Q: What chemical problem does this site pose?

A: The target, a DUF1257 domain-containing protein from a marine sediment metagenome, presents a helix, an exposed strand edge and nearby loops. A binder has to cover greasy side chains while satisfying backbone groups and charged residues around them. All structures and outcomes here come from computation, not experiment.

Q: The target sequence is: MSHYTSVKTKIYEDATLIEVLKEMGYEVSYETNMNNSWGGNRRVNFQIVIPNSDNIGFVRKAGERNFSMVVDWFGVKGVSRREFLPKVMREYSKRIVYRQARAMGYRVEQHVNKKDNSIRMVLRKR

The starting nanobody, numbered sequentially like the target, is: QVQLQESGGGLVQAGGSLRLSCAASGRTSSIYAMGWFRQAPGKEREFVATILLDVGITYYTDSVKGRFTISRDNAKNTVYLQMNSLKPDDTAVYYCAAKVNSGGFGIYEGSIDYWGQGTQVTVSS

A model of the two together, with the target as the first chain:
């Protein structure tokens, strides 16, 4: 039985997304067919390989700027449904803003609050 | 469309504090980031602070670091700018700004999709 869902994201850079996923410790596969444990299939641009689990995929459909995450949470093990995408978005957003600020001539100071892990960036113009 | 309403501006002595609020209304679910720019007399409008609403990451221009804090209340579609240790150089019209596009993060005014009408902050010595 397949319960694939597709979640729209604001992620548009495939290279940055892949870097984030690898930094989080995931193996990235470029196999475009993603199968779940119950015979469901989805076409994706790439997927993360989760040991002893169904995978999580990412797809950008023709005419769309941004990726969607494709997942059957019933078949995913060892990955938090509530925390996975928020963590991906946090790390992705951090990298994008750092690069955009640098491209606009800013130097970036990053400060992480140890108590709540909130991120504050200070942008210094040259 | 999105509408932004600032409040909390006023006159304060140097060393004092003010808290600005910006409430968003309309199609607020598409808002990616909200923040503040300011324009002093005779100067260009400049970036002050931004918060990414979904992830809570904050960005500040260096002249306000340690003195200003941007925060959010997503349930009310409102952001706040707590301004401490105010200096006469902070005197400006403060504009709330919102970016709705999924195409990255703008810290320059040309990338902003919606603006408030502004609220005056005046810091006397």
């Amino acid at each position: 039985m397949s319960h694939y869902t597709s979640v729209k994201t604001k992620i548009y850079e495939d290279a940055t997304l892949i870097e984030v996923l690898k930094e989080m410790g995931y193996e990235v596969s470029y196999e475009t067919n993603m199968n779940n444990s119950w015979g469901g299939n989805r076409r994706v641009n790439f997927q993360i390989v989760i040991p002893n689990s169904d995978n999580i995929g990412f797809v950008r459909k023709a005419g769309e700027r941004n990726f969607s995450m494709v997942v059957d949470w019933f078949g995913v093990k060892g990955v938090s449904r509530r925390e996975f995408l928020p963590k991906v978005m946090r790390e992705y957003s951090k990298r994008i803003v750092y690069r955009q600020a640098r491209a606009m001539g800013y130097r970036v100071e990053q400060h992480v609050n140890k108590k709540d892990n909130s991120i504050r960036m200070v942008l210094r113009k040259r | 469309q999105v509408q932004l309403q600032e409040s909390g501006g006023g006159l304060v002595q140097a060393g004092g504090s003010l808290r600005l609020s910006c409430a968003a209304s309309g199609r607020t679910s598409s808002i990616y980031a909200m923040g503040w720019f300011r324009q002093a007399p005779g100067k260009e409008r400049e970036f002050v602070a931004t918060i990414l609403l979904d992830v809570g990451i904050t960005y500040y221009t260096d002249s306000v670091k340690g003195r200003f804090t941007i925060s959010r209340d997503n349930a009310k579609n409102t952001v706040y700018l707590q301004m401490n240790s105010l200096k006469p150089d902070d005197t400006a019209v403060y504009y709330c700004a919102a970016k709705v596009n999924s195409g990255g993060f703008g810290i320059y005014e040309g990338s902003i999709d919606y603006w408030g009408q502004g609220t005056q902050v005046t810091v006397s010595s």

How do they meet?

A: The nanobody's CDR2 and adjoining framework pair with the target strand at I119, M121 and L123. CDR1 lies by target K10, and CDR3 reaches across the helix near target Q100 and M104.

Q: Is predicted binding preserved, improved or reduced following G103→R + G104→H + Y108→I in CDR3?

A: Improved. The glycines only graze the target, whereas R103 rests against target Y12 and makes a backbone hydrogen bond to target Q100, and H104 lies against Q100 too. I108 keeps the tyrosine's contact with target M104. Filling empty space plausibly helps, though no single mutation can be credited. This candidate becomes the baseline.

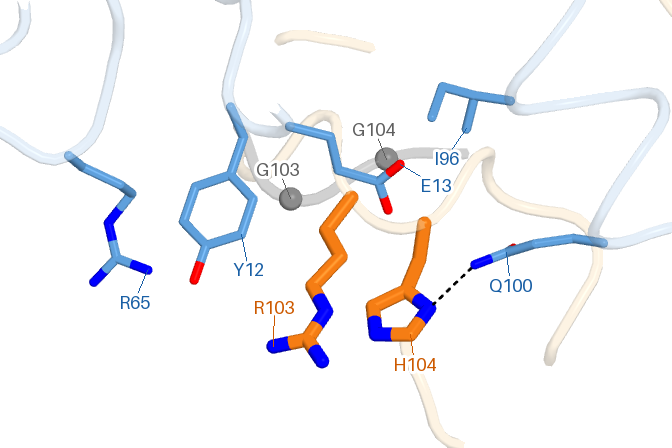
G103→R and G104→H near target Y12 and Q100, with old side chains gray, new ones orange and target residues blue. Each close-up shows one of several predicted models, with close polar atoms joined by dashes; the discussion ignores those that don't recur across predictions.

Q: Is the nanobody predicted to bind worse than the baseline after S29→Y + Y59→K + I107→S?

A: Yes, far worse, with no reliable pose. In the baseline, CDR1's S29 hydrogen-bonds through its backbone to target K10, CDR2's Y59 covers target V97 and M121, and CDR3's I107 touches a nonpolar patch around target M104. Lysine's charge may suit V97 and M121 poorly, but the three effects cannot be separated.

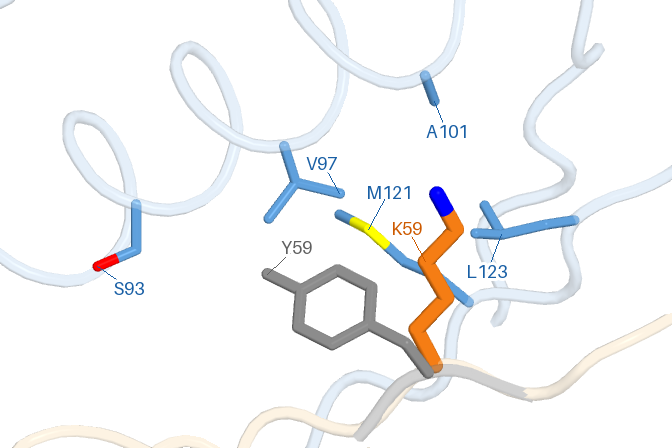
Y59→K, laid onto the earlier pose, near target V97, M121 and L123.

Q: If R103→F were the only difference from the baseline, would predicted binding remain the same?

A: Yes, about the same. Phenylalanine keeps the contacts with target Y12 and Q100, adds a backbone hydrogen bond to Y12 and touches target R65, while CDR1 loses hydrogen bonds to target K10 and S93. Gains and losses may cancel, and arginine's charge seems dispensable. The baseline keeps R103.

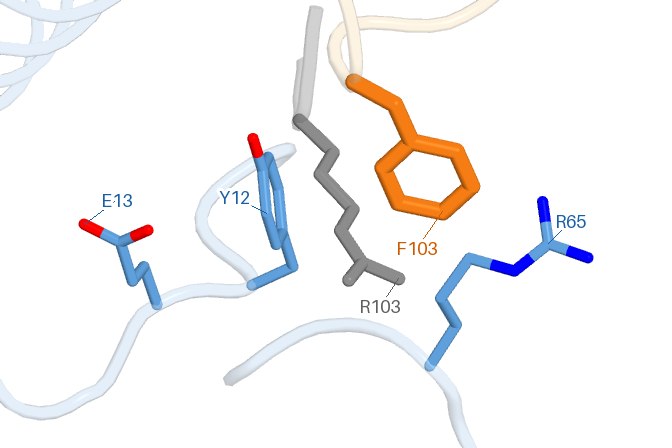
R103→F beside target Y12, E13 and R65.

Q: Does G56→N in CDR2 confer improved recognition of the target?

A: Yes, predicted recognition improves. Glycine only brushes target I119; asparagine sits against target S118 and pairs backbone to backbone with I119. A few contacts elsewhere are lost, but firmer strand pairing probably outweighs them. N56 joins the baseline.

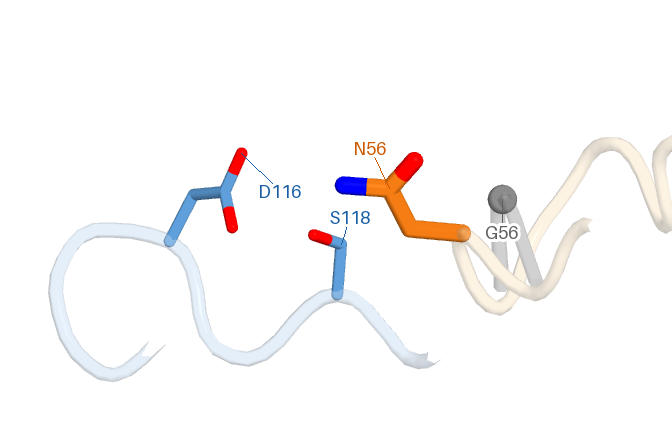
G56→N beside target D116 and S118.

Q: Is binding preserved, improved or reduced following V55→I + N56→H + I108→N?

A: Sharply reduced, in the prediction. In CDR2, I55 retains target M89 and R90 and adds S93, while H56 keeps the strand pairing. In CDR3, however, I108 had been nestled against target M104, Y106 and L123, and asparagine scarcely reaches M104. Losing that hydrophobic cover is the likeliest cause, though it is not isolated.

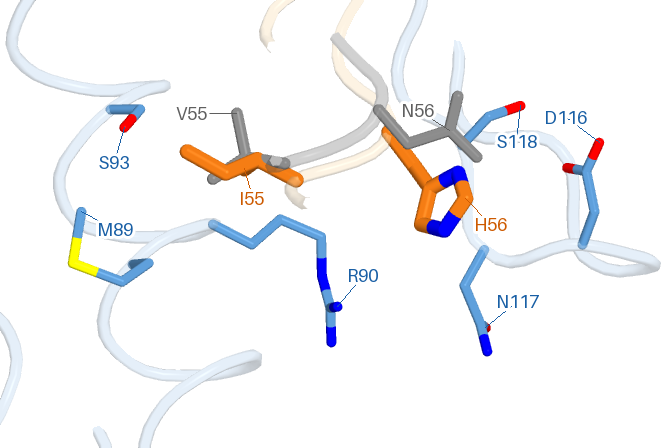
V55→I and N56→H near target M89, R90, S93 and S118.

Q: Does the nanobody bind worse than the baseline after N101→A in CDR3?

A: Yes, it is predicted to bind worse. Asparagine hydrogen-bonds to target R65, while alanine has no polar side chain and makes no lasting contact. Packing also shifts elsewhere, so N101 may help position the loop.

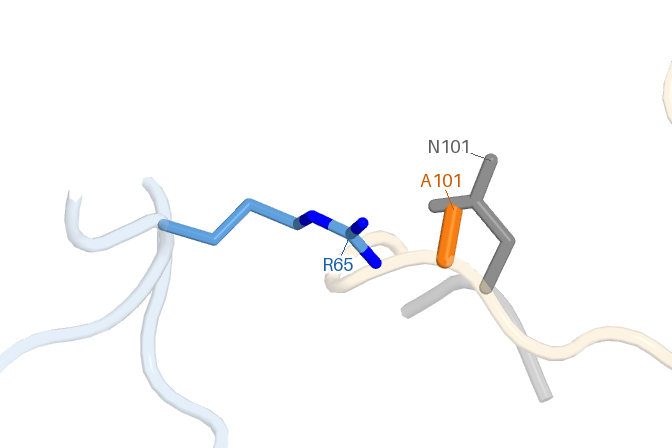
N101→A beside target R65.

Q: With Y32→S in CDR1 as the only difference, would binding remain the same?

A: No, it is expected to decrease. The tyrosine ring lies against target K10, which serine hardly reaches. Lysine's long hydrocarbon stem can pack against a ring, and a hydroxyl alone apparently cannot replace that surface.

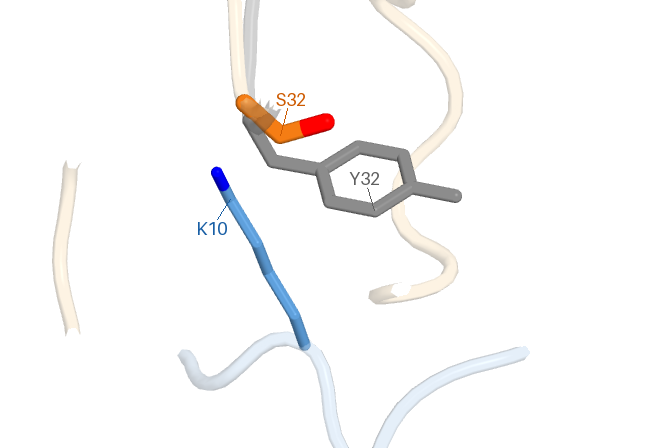
Y32→S beside target K10.

Q: Does I57→R + Y59→L + S102→D improve recognition?

A: No, predicted recognition worsens greatly, and no dependable pose emerges. In the baseline, CDR2's I57 fits among target R90, S93, K94 and I119, Y59 covers target V97 and M121, and CDR3's S102 hydrogen-bonds to the backbone of target K10. An arginine beside two positive residues could be repelled, but any of the mutations may contribute.

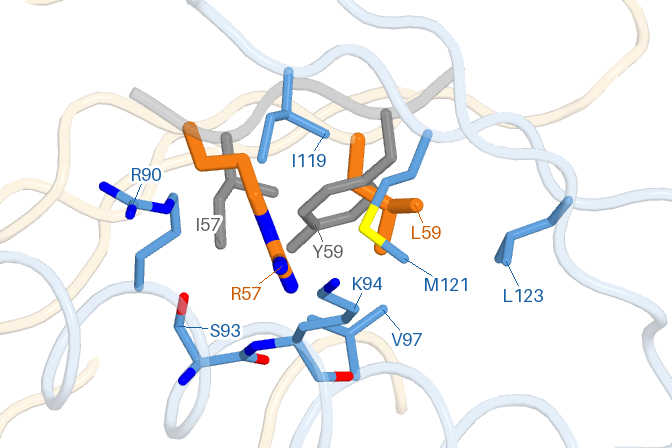
I57→R and Y59→L near target R90, K94, V97 and M121.

Q: Is predicted binding preserved, improved or reduced following Y59→H?

A: Greatly reduced, with no convincing pose. This lone mutation replaces the ring covering target V97 and M121 with a smaller, more polar one. Being aromatic is apparently not enough here.

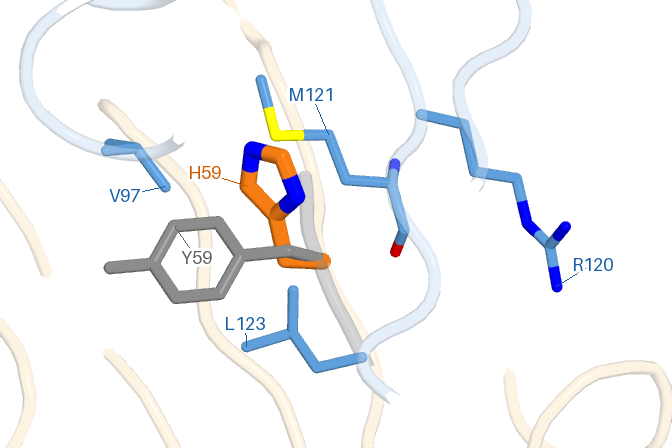
Y59→H, laid onto the earlier pose, near target V97, M121 and L123.

Q: Is the nanobody a worse binder than the baseline after Y59→D?

A: Yes, it is predicted to be far worse, again without a trustworthy pose. Aspartate would put a short, charged group against target V97 and M121, where it probably finds nothing to compensate for shedding water.

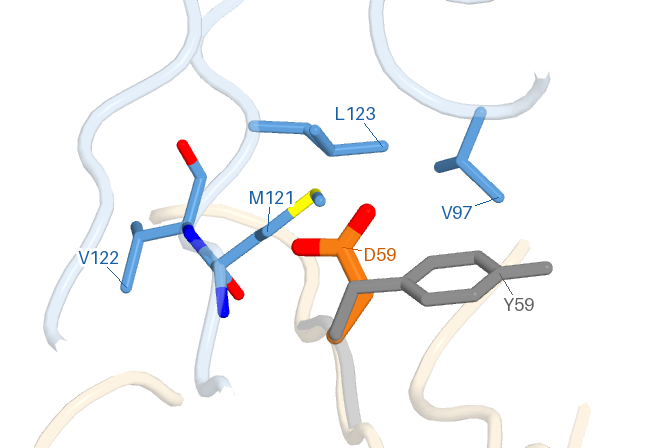
Y59→D, laid onto the earlier pose, near target V97, M121 and L123.

Q: If S30→E + Y32→R + Y59→W were the only differences, would binding remain the same?

A: No, the computed binding falls steeply and the pose is uncertain. S30 only grazes target K10, but Y32 packs against it, and arginine would bring like charges together. Tryptophan may also be too bulky for Y59's place over target V97 and M121. Neither explanation is tested separately.

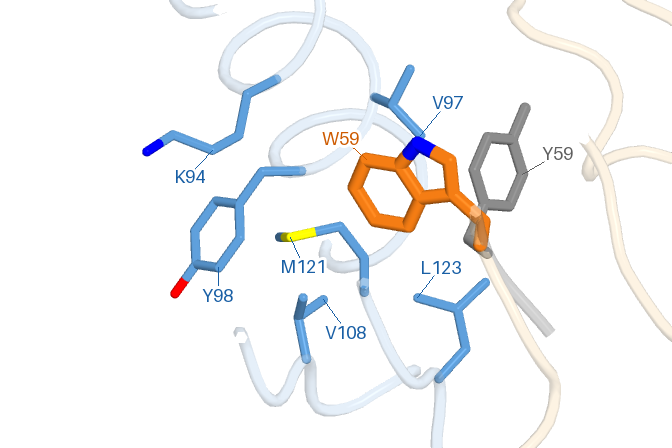
Y59→W among target K94, V97, Y98, M121 and L123.

Q: Does N101→W confer improved recognition?

A: No, predicted recognition worsens. Tryptophan gains contact with target K10 but gives up the hydrogen bond to target R65. The nanobody also loses K65's salt bridge to target E109 and F105's backbone bond to target Q100. As alanine also falls short, asparagine's compact polar group seems to matter.

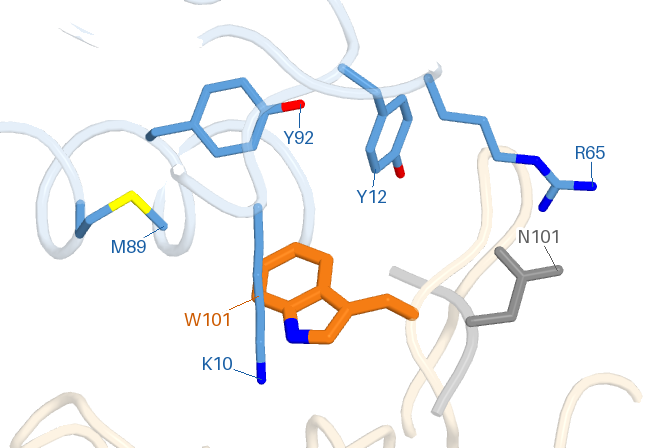
N101→W near target K10, Y12 and R65.

Q: Is binding preserved, improved or reduced following F105→S + I107→D + I112→M in CDR3?

A: Improved, according to the prediction. S105 gives up phenylalanine's packing against target Q100 but keeps the backbone hydrogen bond. I107 has no consistent contact in this baseline, and D107 adds another backbone bond to Q100. Position 112 makes no stable contact either way. Elsewhere, the nanobody's S29, L52 and S102 gain contacts with target K10, S93 and Y12, respectively. The loop may simply sit better, and all three mutations enter the baseline together.

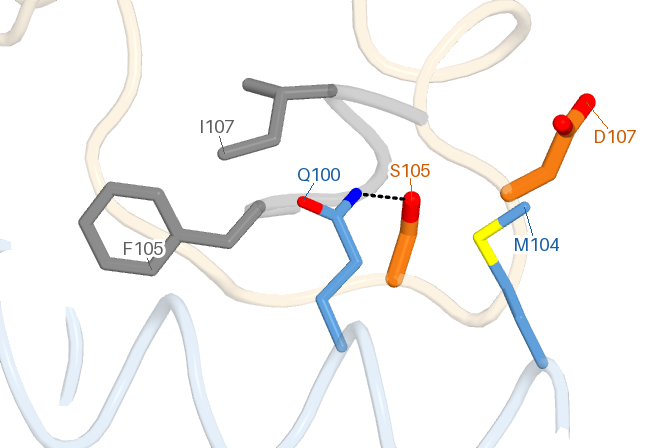
F105→S and I107→D near target Q100 and M104, with the old binder laid onto the new pose.

Q: Does the nanobody bind worse than this baseline after N101→A + G110→A + S111→G?

A: Yes, far worse in the prediction, with no credible pose. N101 now only skims target R65 and G110 has no regular contact, but S111 hydrogen-bonds to target Q100. That bond cannot survive a change to glycine, and moving a glycine may alter CDR3's shape. The cause remains unresolved.

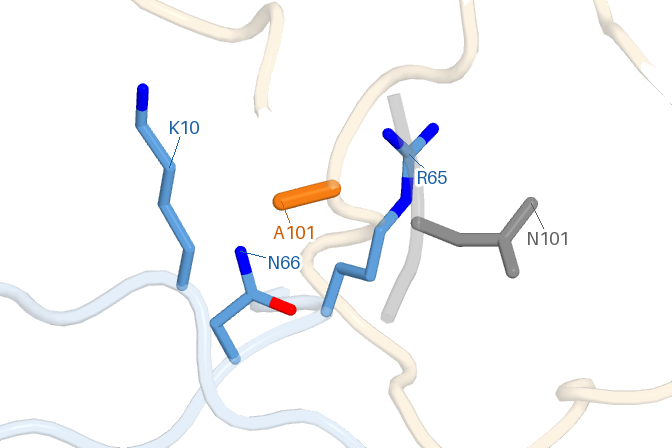
N101→A, laid onto the earlier pose, near target K10, R65 and N66.

Q: Would binding remain the same with T58→Y + Y59→I + S102→V?

A: Yes, it is predicted to stay about level. Y58 preserves the backbone pairing with target I119 and M121 and adds contact with S118. I59 covers target V97, M121 and L123 just as tyrosine does, so a ring is not essential, at least in this combination. V102 trades hydrogen bonds to target K10, Y12 and Y92 for packing on K10 and Y12. Gains may mask losses, and the baseline stands.

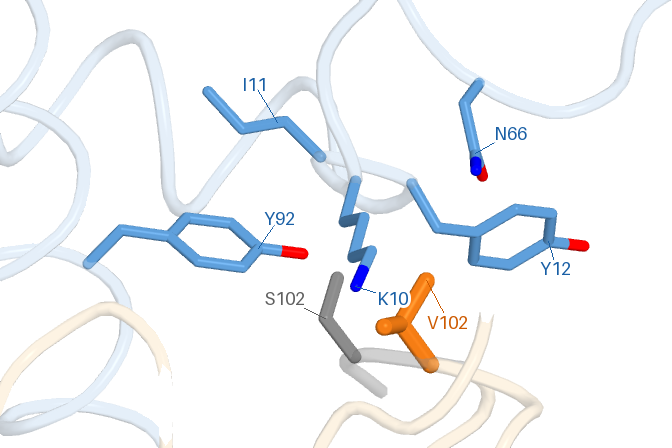
S102→V near target K10, Y12 and Y92.

Q: Does N101→A alone improve recognition in the current baseline?

A: No, predicted recognition worsens drastically, leaving no reliable pose. Asparagine's faint contact with target R65 does not explain so large a loss, so it may be supporting CDR3's shape. This mutation could by itself account for the result of the candidate that also altered G110 and S111.

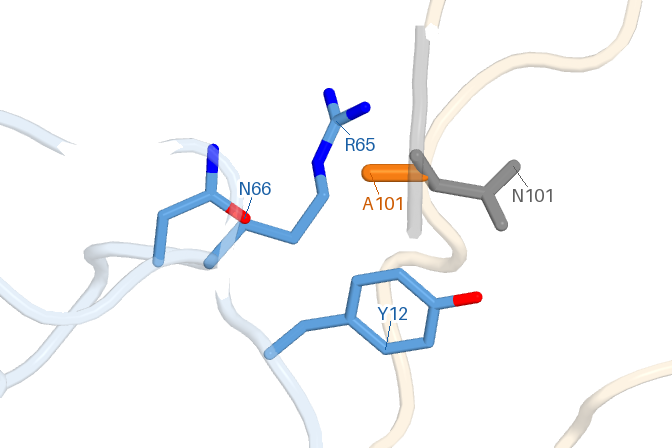
N101→A near target Y12, R65 and N66.

Q: Which design is best overall?

A: The one carrying G56→N + G103→R + G104→H + F105→S + I107→D + Y108→I + I112→M. It has a confidently modelled interface and is predicted to bind far better than the start.

Its sequence is: QVQLQESGGGLVQAGGSLRLSCAASGRTSSIYAMGWFRQAPGKEREFVATILLDVNITYYTDSVKGRFTISRDNAKNTVYLQMNSLKPDDTAVYYCAAKVNSRHSGDIEGSMDYWGQGTQVTVSS

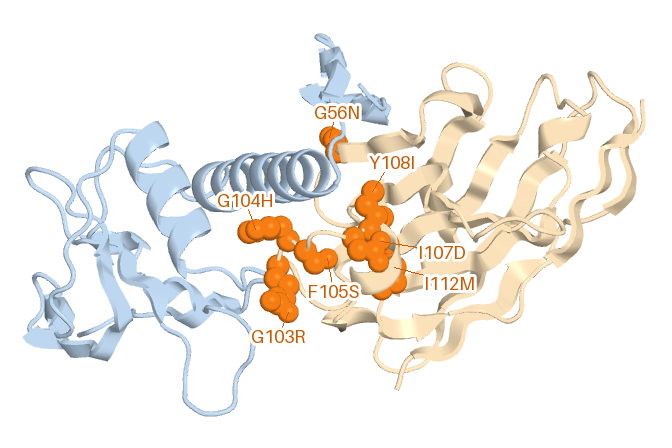
The final complex, with the target pale blue, the nanobody pale orange and side chains that differ from the start as orange spheres.

Q: What does this target want from a binder?

A: The predictions favor backbone pairing with target I119, M121 and L123 through nanobody positions 56, 58 and 60, with asparagine preferred to glycine at 56. Beside this strand, I57 packs against the helix, and D62 and K65 form salt bridges with target R124 and E109. Position 59 needs a fitting, largely hydrophobic side chain over target V97 and M121. Tyrosine serves, as does isoleucine in one combination; leucine and tryptophan appear only in poor candidates with other mutations.

In CDR1, the predictions favor Y32 against target K10. In CDR3, they favor asparagine at 101, a large residue at 103 against target Y12, and hydrophobic cover from 108 over target M104. The best design also sets H104 against target E13 and surrounds target Q100 with hydrogen bonds from S105, D107 and S111.

The predictions argue against histidine or aspartate at 59, serine at 32, and alanine or tryptophan at 101. Less certainly, they warn against a polar residue at 108 and positive charges at 32 or 57, next to the target's own.